# Redesigning an antibody Fv against sorting nexin MVP1

The target is sorting nexin MVP1 from Komagataella: MTNTLLQNLPPVPIQLENDEESNNWCTEVSIPNYSAIQDSYVVFHILVTTRRGKLELFKRYSEFVKFRQSLLTEAPFKAKAIPKLPPKIMAKIPSKSQLEKRRRGLETFLNFVLLDSDLMGSSIKEFIGAKNER

The starting Fv, numbered sequentially along each chain: VH: QVQLVQSGAEVKKPGSSVKVSCKASGDSINRLIVSWVRQAPGQGLEWMGGIVPIYDATNYAPKFQDTVTITADKSTNTVYMEMRSLRSEDTAVYYCASRAIGSELVGTLDPWGQGTLVTVSS VL: QSALTQPASVSGSPGQSITISCTGTSSEVGLSDFVSWYQQHPGKAPKLMIFDVSKRPSGVSNRFSGSKSGNTASLTISGLQVEDEADYYCSSYYINNRITVFGGGTKLTVL

Backbone model:
């Protein structure tokens, strides 16, 4: 292993005890900033607070699109509840206002999906970069 | 584990430039954040800047914004730091250091390269 | 950006405890969880000793502990040993712009 494990959030045994509170692997998520790369695309800086520590991730809009589609495939019974992403920005050079609106919309989306313990599965693990140990 | 190996020591004249390499092994630089830190003789650590190589996303301390360029070559798994318009006060050991993206070690530098001494004298 | 302030030197005897302070702004220390400590022996690269204010990486002795109060972070070394003689740096990470700042460093002498 190359670093401190972001442990796969193991399935919590199905029990009637308060161990289900430990299933809330993510306690907070924010998108504090973004970087514009050579006027070509924007990378969003994501801070995820877990019960074991904090993670810093970097994702572009298209990676959120893929993530949402993967969630819809994995949890089809929740499809209507999973929020839409903020719209694509068609301009080559988005304004600061458009980027801030997108940042807030993506942040809202992540707060909905990462804080919902019923959605934890392979889509979220892939998005955050969790890996099986071998 | 990730290991960082830097290029050898250099002697430079004022006004010239230097480009120090930092080759990673044990993981792809596309999964790393890489920083450069310098240390003048008898002095403390000074963070210069960093890169997120998968996106070529750079950031610099304001002091170095105009003189330092950090780049990544993903095909050789190597990060470079180039410093231009060298002055004698730029004599220092230059370290690269990294952190894995998605690790719980946010804001830290581990591991470190061995350091590269750059001496600027006329 | 403001510099983190550390004492230039501290000293202690083997077996004793010492504390190294690191004072910054509220954005650097008081309201930030991204405070780290590094140990550097002469001629070597720094080694991460403490992250997230108080957490130890694997392989770091539990003699090293970290804390903060207000805008001051502290590194405490208990059961001081001769090999603890080194330079110690605190650092803070600004998550919004991904900038790292270091303190000026503290030379620890073990007498």

Every structure and every effect on binding described here is computed, not measured.

## 1. Heavy Y55R and light F34L

Heavy Y55, in CDR-H2, lies against target Y41, V43 and F58 and hydrogen-bonds to E63 and the F58 backbone. Light F34, in CDR-L1, rests on target L47 and K54. By the model's reckoning, this candidate binds far more weakly than the starting design, which remains the incumbent. No reliable pose emerges. Removing both aromatic rings probably costs too much packing, though their shares cannot be separated.

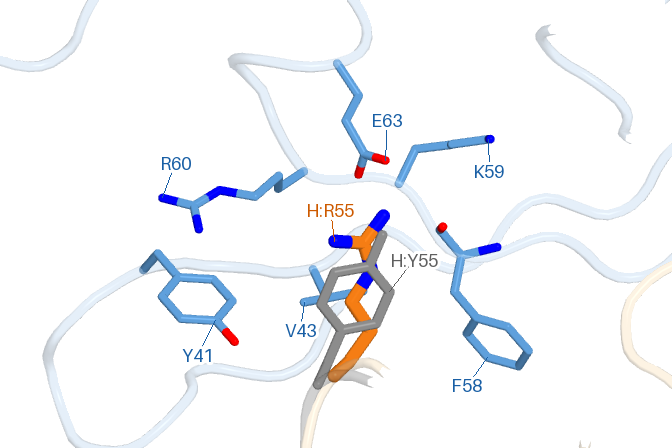
Heavy Y55R laid onto the earlier pose near target Y41, V43, F58 and E63, with the old side chain gray, the new one orange and target residues blue. These views use one predicted model apiece and draw its polar contacts as dashes; the description keeps to bonds found in a majority of the models.

## 2. Heavy L105R and light E28D

Neither heavy L105, in CDR-H3, nor light E28, in CDR-L1, holds a lasting contact with the target. We'd expect this candidate to bind more strongly than the incumbent, and both substitutions are carried forward. Heavy R105 only grazes target K54, light D28 stays clear, and light D33 loses its salt bridge to K54. These contacts do not explain the gain.

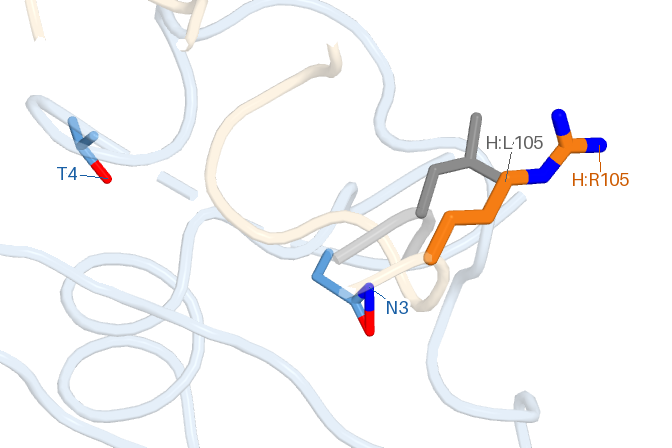
Heavy L105R with target N3 and T4.

## 3. Heavy S103D/V106K

In CDR-H3, heavy S103 brushes the target strand K54–L55–E56, while heavy V106 sits firmly against it. Predicted binding deteriorates sharply, and the pair is dropped. The model cannot place the antibody with confidence. A lysine may be a poor replacement for a compact hydrophobe beside target K54, although the aspartate could also contribute.

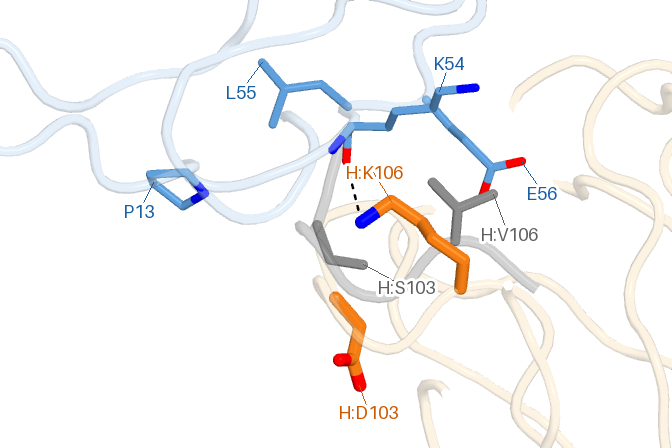
Heavy V106K and S103D with target P13, K54, L55 and E56.

## 4. Heavy D27G and light R98L

Heavy D27, in CDR-H1, has no stable partner; light R98, in CDR-L3, leans on target H45 and F58. The model rates this candidate level with the incumbent, which stays. Light L98 keeps that packing, suggesting the arginine's charge is dispensable, and heavy G27 remains out of contact. The pose shifts, restoring the salt bridge from light D33 to target K54 but parting light I95 from target L47.

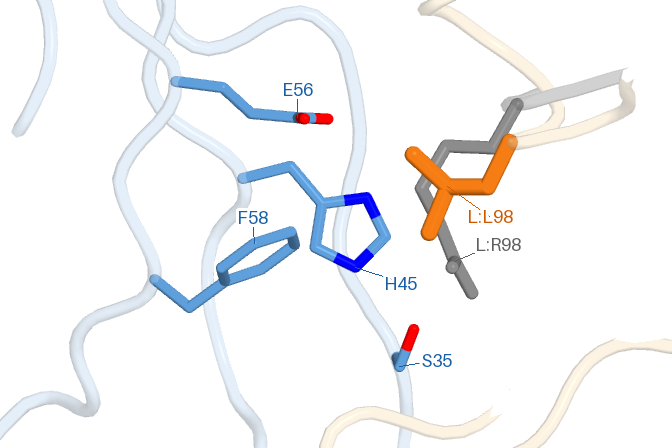
Light R98L with target S35, H45, E56 and F58.

## 5. Heavy E104F and light R98I

Heavy E104, in CDR-H3, rests on target L55, and light R98 on target H45 and F58. We'd expect binding on par with the incumbent's, so neither is kept. Heavy F104 spreads across target R52, G53 and L55. Light I98 retains only H45, while light I95 picks up target P32. The gains and losses may offset each other.

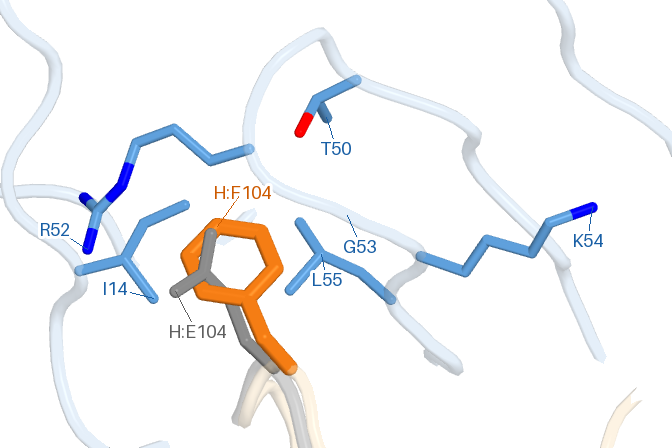
Heavy E104F with target T50 and R52 through L55.

## 6. Heavy Y55D/R99K

Heavy Y55 covers target Y41, V43, F58 and R60 and hydrogen-bonds to E63; heavy R99, in CDR-H3, forms a salt bridge with target E56. Modelled binding falls far below the incumbent's, and the candidate is discarded. Again there is no dependable pose. Aspartate cannot cover the ring's patch and might repel E63, while lysine may not reproduce arginine's bridging geometry.

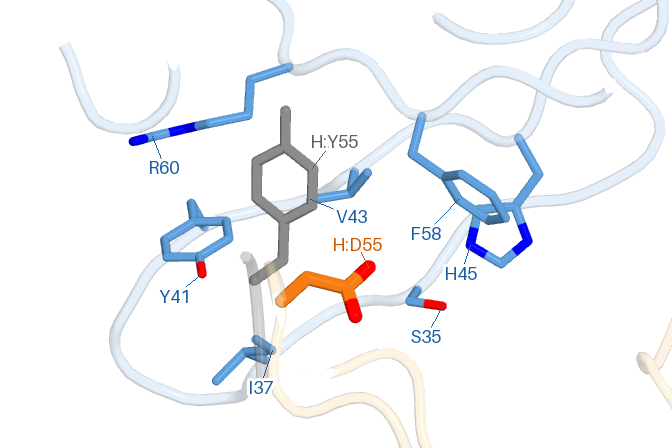
Heavy Y55D with target Y41, V43, F58 and R60.

## 7. Heavy E104D and light R98I

These substitutions again replace heavy E104, on target L55, and light R98, on target H45 and F58. By the model's reckoning, this is a weaker binder, so the incumbent stands. Light I98 keeps both partners, but heavy D104 merely skims the surface. The pose moves, separating heavy Y55 from target R60 and light K55 from the target R52 backbone. Candidate 5 differs only at heavy 104, so phenylalanine outperforms aspartate there, probably by offering more packing surface.

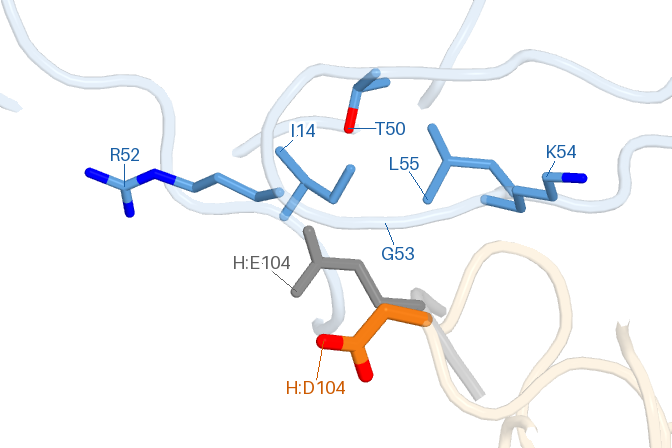
Heavy E104D with target T50 and R52 through L55.

## 8. Heavy A57F and light L31I

Heavy A57, in CDR-H2, just reaches target I37; light L31, in CDR-L1, has no persistent contact. We'd expect weaker binding than the incumbent's, and both are set aside. Heavy F57 presses against target S35, I37, H45 and F58, while light I31 stays away. The added packing does not account for the loss; perhaps the ring covers polar groups without satisfying them, or the isoleucine disturbs its loop.

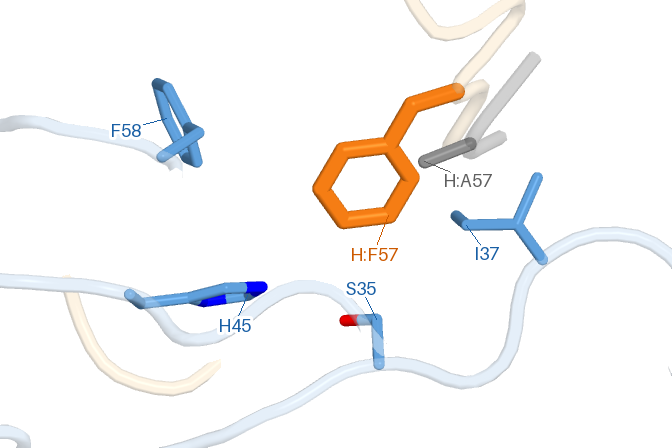
Heavy A57F with target S35, I37, H45 and F58.

## 9. Heavy S103I/E104Y

Heavy S103 lightly touches target K54 through E56, and heavy E104 lies on L55. Predicted binding improves, making this the incumbent. Heavy Y104 extends over target T50 and R52 through L55, heavy I103 makes only glancing contact, and heavy D27 gains a salt bridge to target K131. This apparently outweighs lost hydrogen bonds from heavy G102 to target E56 and light K55 to target R52, and lost packing of light I95 on target L47. The broad ring is a plausible contributor, but phenylalanine brought no net gain in candidate 5, so credit belongs to the pair.

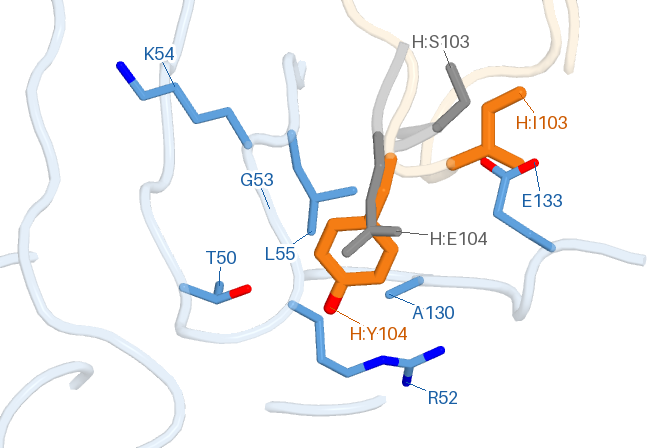
Heavy E104Y and S103I with target T50, R52 through L55, A130 and E133.

## 10. Heavy A57D/A100E

Heavy A57 scarcely meets target I37, and heavy A100, in CDR-H3, has no regular partner. The model makes this a stronger binder, and it becomes the incumbent. Heavy D57 hydrogen-bonds to target S35 and H45 while resting on I37; heavy E100 brushes target K131. A short carboxylate seems suited to those polar side chains, and the glutamate may add attraction to the lysine.

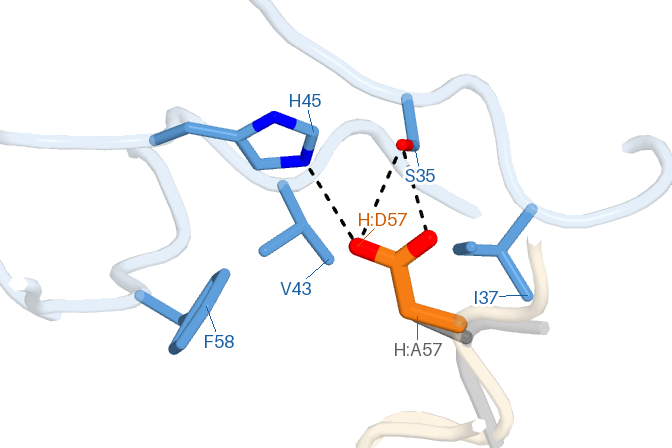
Heavy A57D with target S35, I37, V43, H45 and F58.

## 11. Light F34A/Y93D

Light F34 lies over target L47 and K54; light Y93, in CDR-L3, both packs against and hydrogen-bonds to target E56. We'd expect much weaker binding than the incumbent's, and the pair is rejected. Neither replacement holds onto the target. Heavy Y55 also loses its bond to the target F58 backbone, although light N96 gains target P32. Both side chains are probably too short, and aspartate brings like charge toward E56.

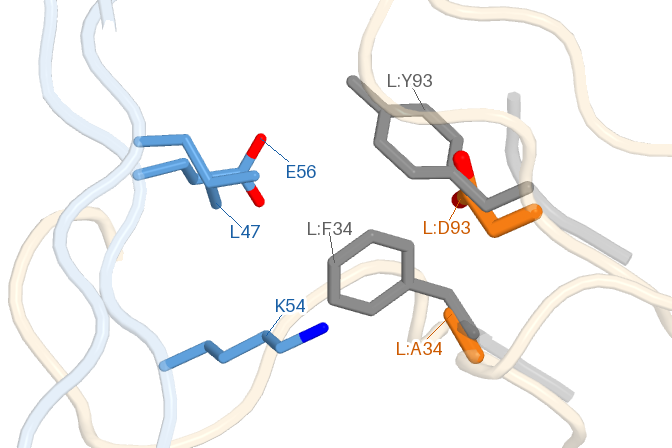
Light F34A and Y93D with target L47, K54 and E56.

## 12. Heavy Y55H/I101V

Heavy Y55 packs and hydrogen-bonds around target F58, which heavy I101 contacts from CDR-H3. Computed binding holds steady, leaving the incumbent in place. Heavy H55 preserves the bonds to target E63 and the Y41 and F58 backbones, though it no longer packs on Y41. Heavy V101 leaves F58, and light R98 gains a hydrogen bond to target S35. Unlike arginine or aspartate, histidine is a polar aromatic ring, which may be what this site needs.

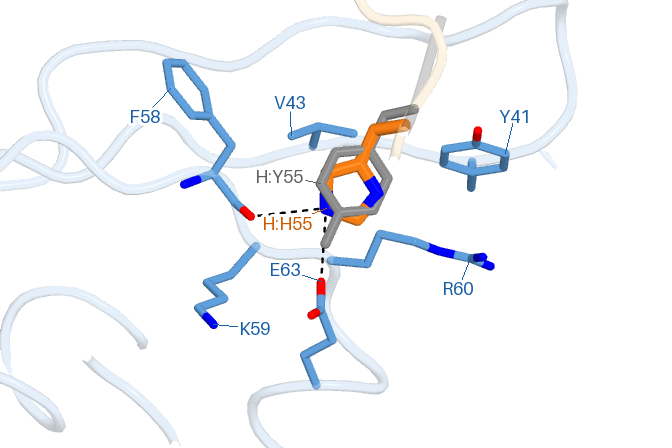
Heavy Y55H with target Y41, V43, F58, R60 and E63.

## 13. Light S58R/R98T

Light S58, in CDR-L2, hydrogen-bonds to the target R134 backbone, and light R98 rests on target H45 and F58. By the model's reckoning, this candidate only matches the incumbent and is not kept. Light R58 trades the bond for packing, and light T98 just grazes target N33 and H45. New contacts may compensate: heavy R105 bonds backbone to backbone with target K54, and light I95 meets target P32.

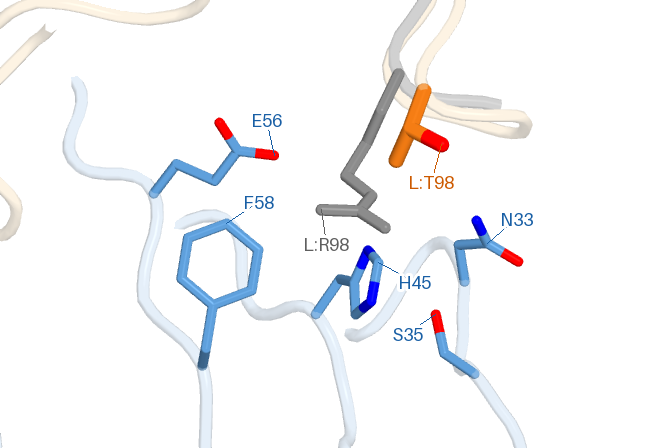
Light R98T with target N33, S35, H45, E56 and F58.

## 14. Heavy Y104F and light R98S

Heavy Y104 covers target T50, R52, G53, L55 and A130, its backbone bonding to E133; light R98 sits against target H45 and F58. We'd expect comparable binding, so the incumbent remains. Heavy F104 keeps the packing without that bond, light S98 hydrogen-bonds to target H45, and light I95 again reaches target P32. The ring at heavy 104 seems to matter more than its hydroxyl.

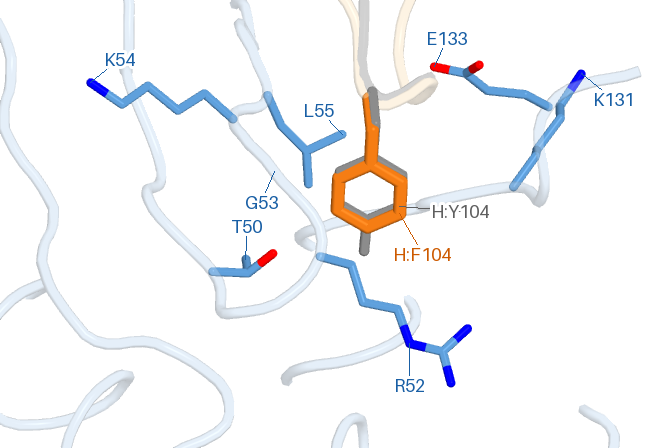
Heavy Y104F with target T50, R52 through L55, K131 and E133.

## 15. Heavy D57Q/G102N

Heavy D57 hydrogen-bonds to target S35 and H45, while heavy G102, in CDR-H3, pairs with the target K131 backbone. Predicted binding drops steeply, and neither substitution survives. Heavy Q57 keeps S35 and packs on I37 but loses H45. Heavy N102 retains the backbone bond and adds contact with target G129. The lost histidine bond may hurt, and the loop may need glycine's conformational freedom.

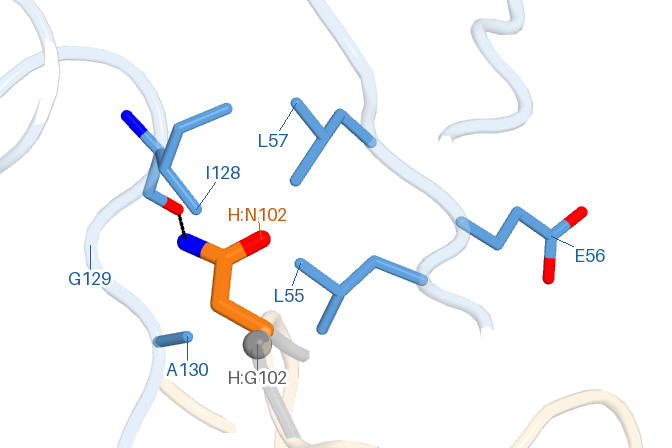
Heavy G102N with target L55 through L57 and I128 through A130.

## 16. Heavy D57Q and light N97H

Heavy D57, bonded to target S35 and H45, now changes alongside light N97, which brushes target N33 from CDR-L3. The model rates this a weaker binder, and the incumbent holds. Heavy Q57 again loses H45, light H97 remains peripheral, and heavy E100 gains a salt bridge to target K131. The repeated decline implicates the glutamine, while the steeper one in candidate 15 suggests a further cost from heavy G102N.

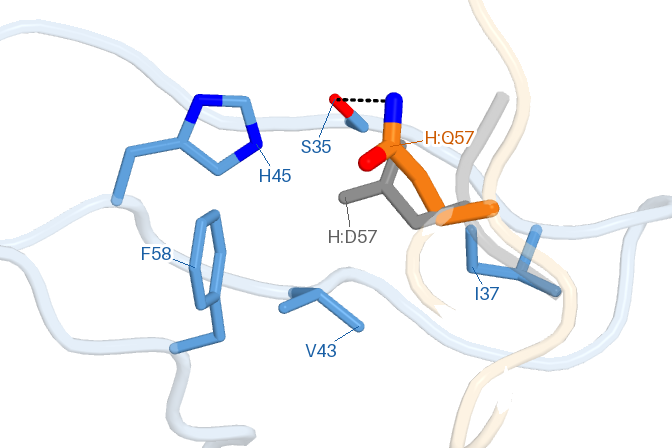
Heavy D57Q with target S35, I37, V43, H45 and F58.

## The resulting design

Candidate 10 is the overall best, carrying heavy A57D/A100E/S103I/E104Y/L105R and light E28D. It is predicted to bind far better than the start, with a confidently modelled interface in which heavy I103 packs on target E133 and heavy R105 forms a salt bridge to it.

Its sequence: VH: QVQLVQSGAEVKKPGSSVKVSCKASGDSINRLIVSWVRQAPGQGLEWMGGIVPIYDDTNYAPKFQDTVTITADKSTNTVYMEMRSLRSEDTAVYYCASREIGIYRVGTLDPWGQGTLVTVSS VL: QSALTQPASVSGSPGQSITISCTGTSSDVGLSDFVSWYQQHPGKAPKLMIFDVSKRPSGVSNRFSGSKSGNTASLTISGLQVEDEADYYCSSYYINNRITVFGGGTKLTVL

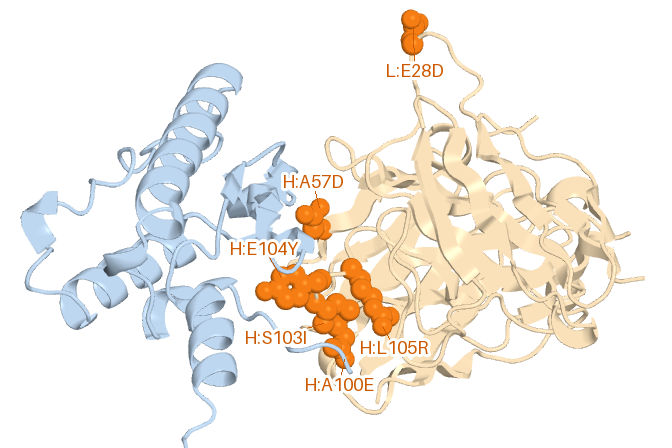
The whole final complex, target pale blue and binder pale orange, with side chains that differ from the start as orange spheres.

## What the predictions favor

The predictions favor covering the target strand from K54 to F58. Hydrophobic heavy I33, V52 and I101 gather around target F58, beside a hydrogen-bonding ring, tyrosine or histidine, at heavy 55. Target E56 is held by heavy R99 and light Y93, while heavy V106 and light F34 cover K54.

At the edges, the models prefer aspartate at heavy 57 for target S35 and H45, and an aromatic at heavy 104, alongside isoleucine at 103, for the turn at target R52 and G53. Near target K131 and E133, they favor complementary charges and glycine at heavy 102. Light 98 tolerates varied side chains.

Since the substitutions came in pairs, most individual preferences are inferences. The predictions argue against removing the rings at heavy 55, light 34 and light 93, placing lysine at heavy 106 or aspartate at heavy 104, and filling heavy 57 with phenylalanine or glutamine.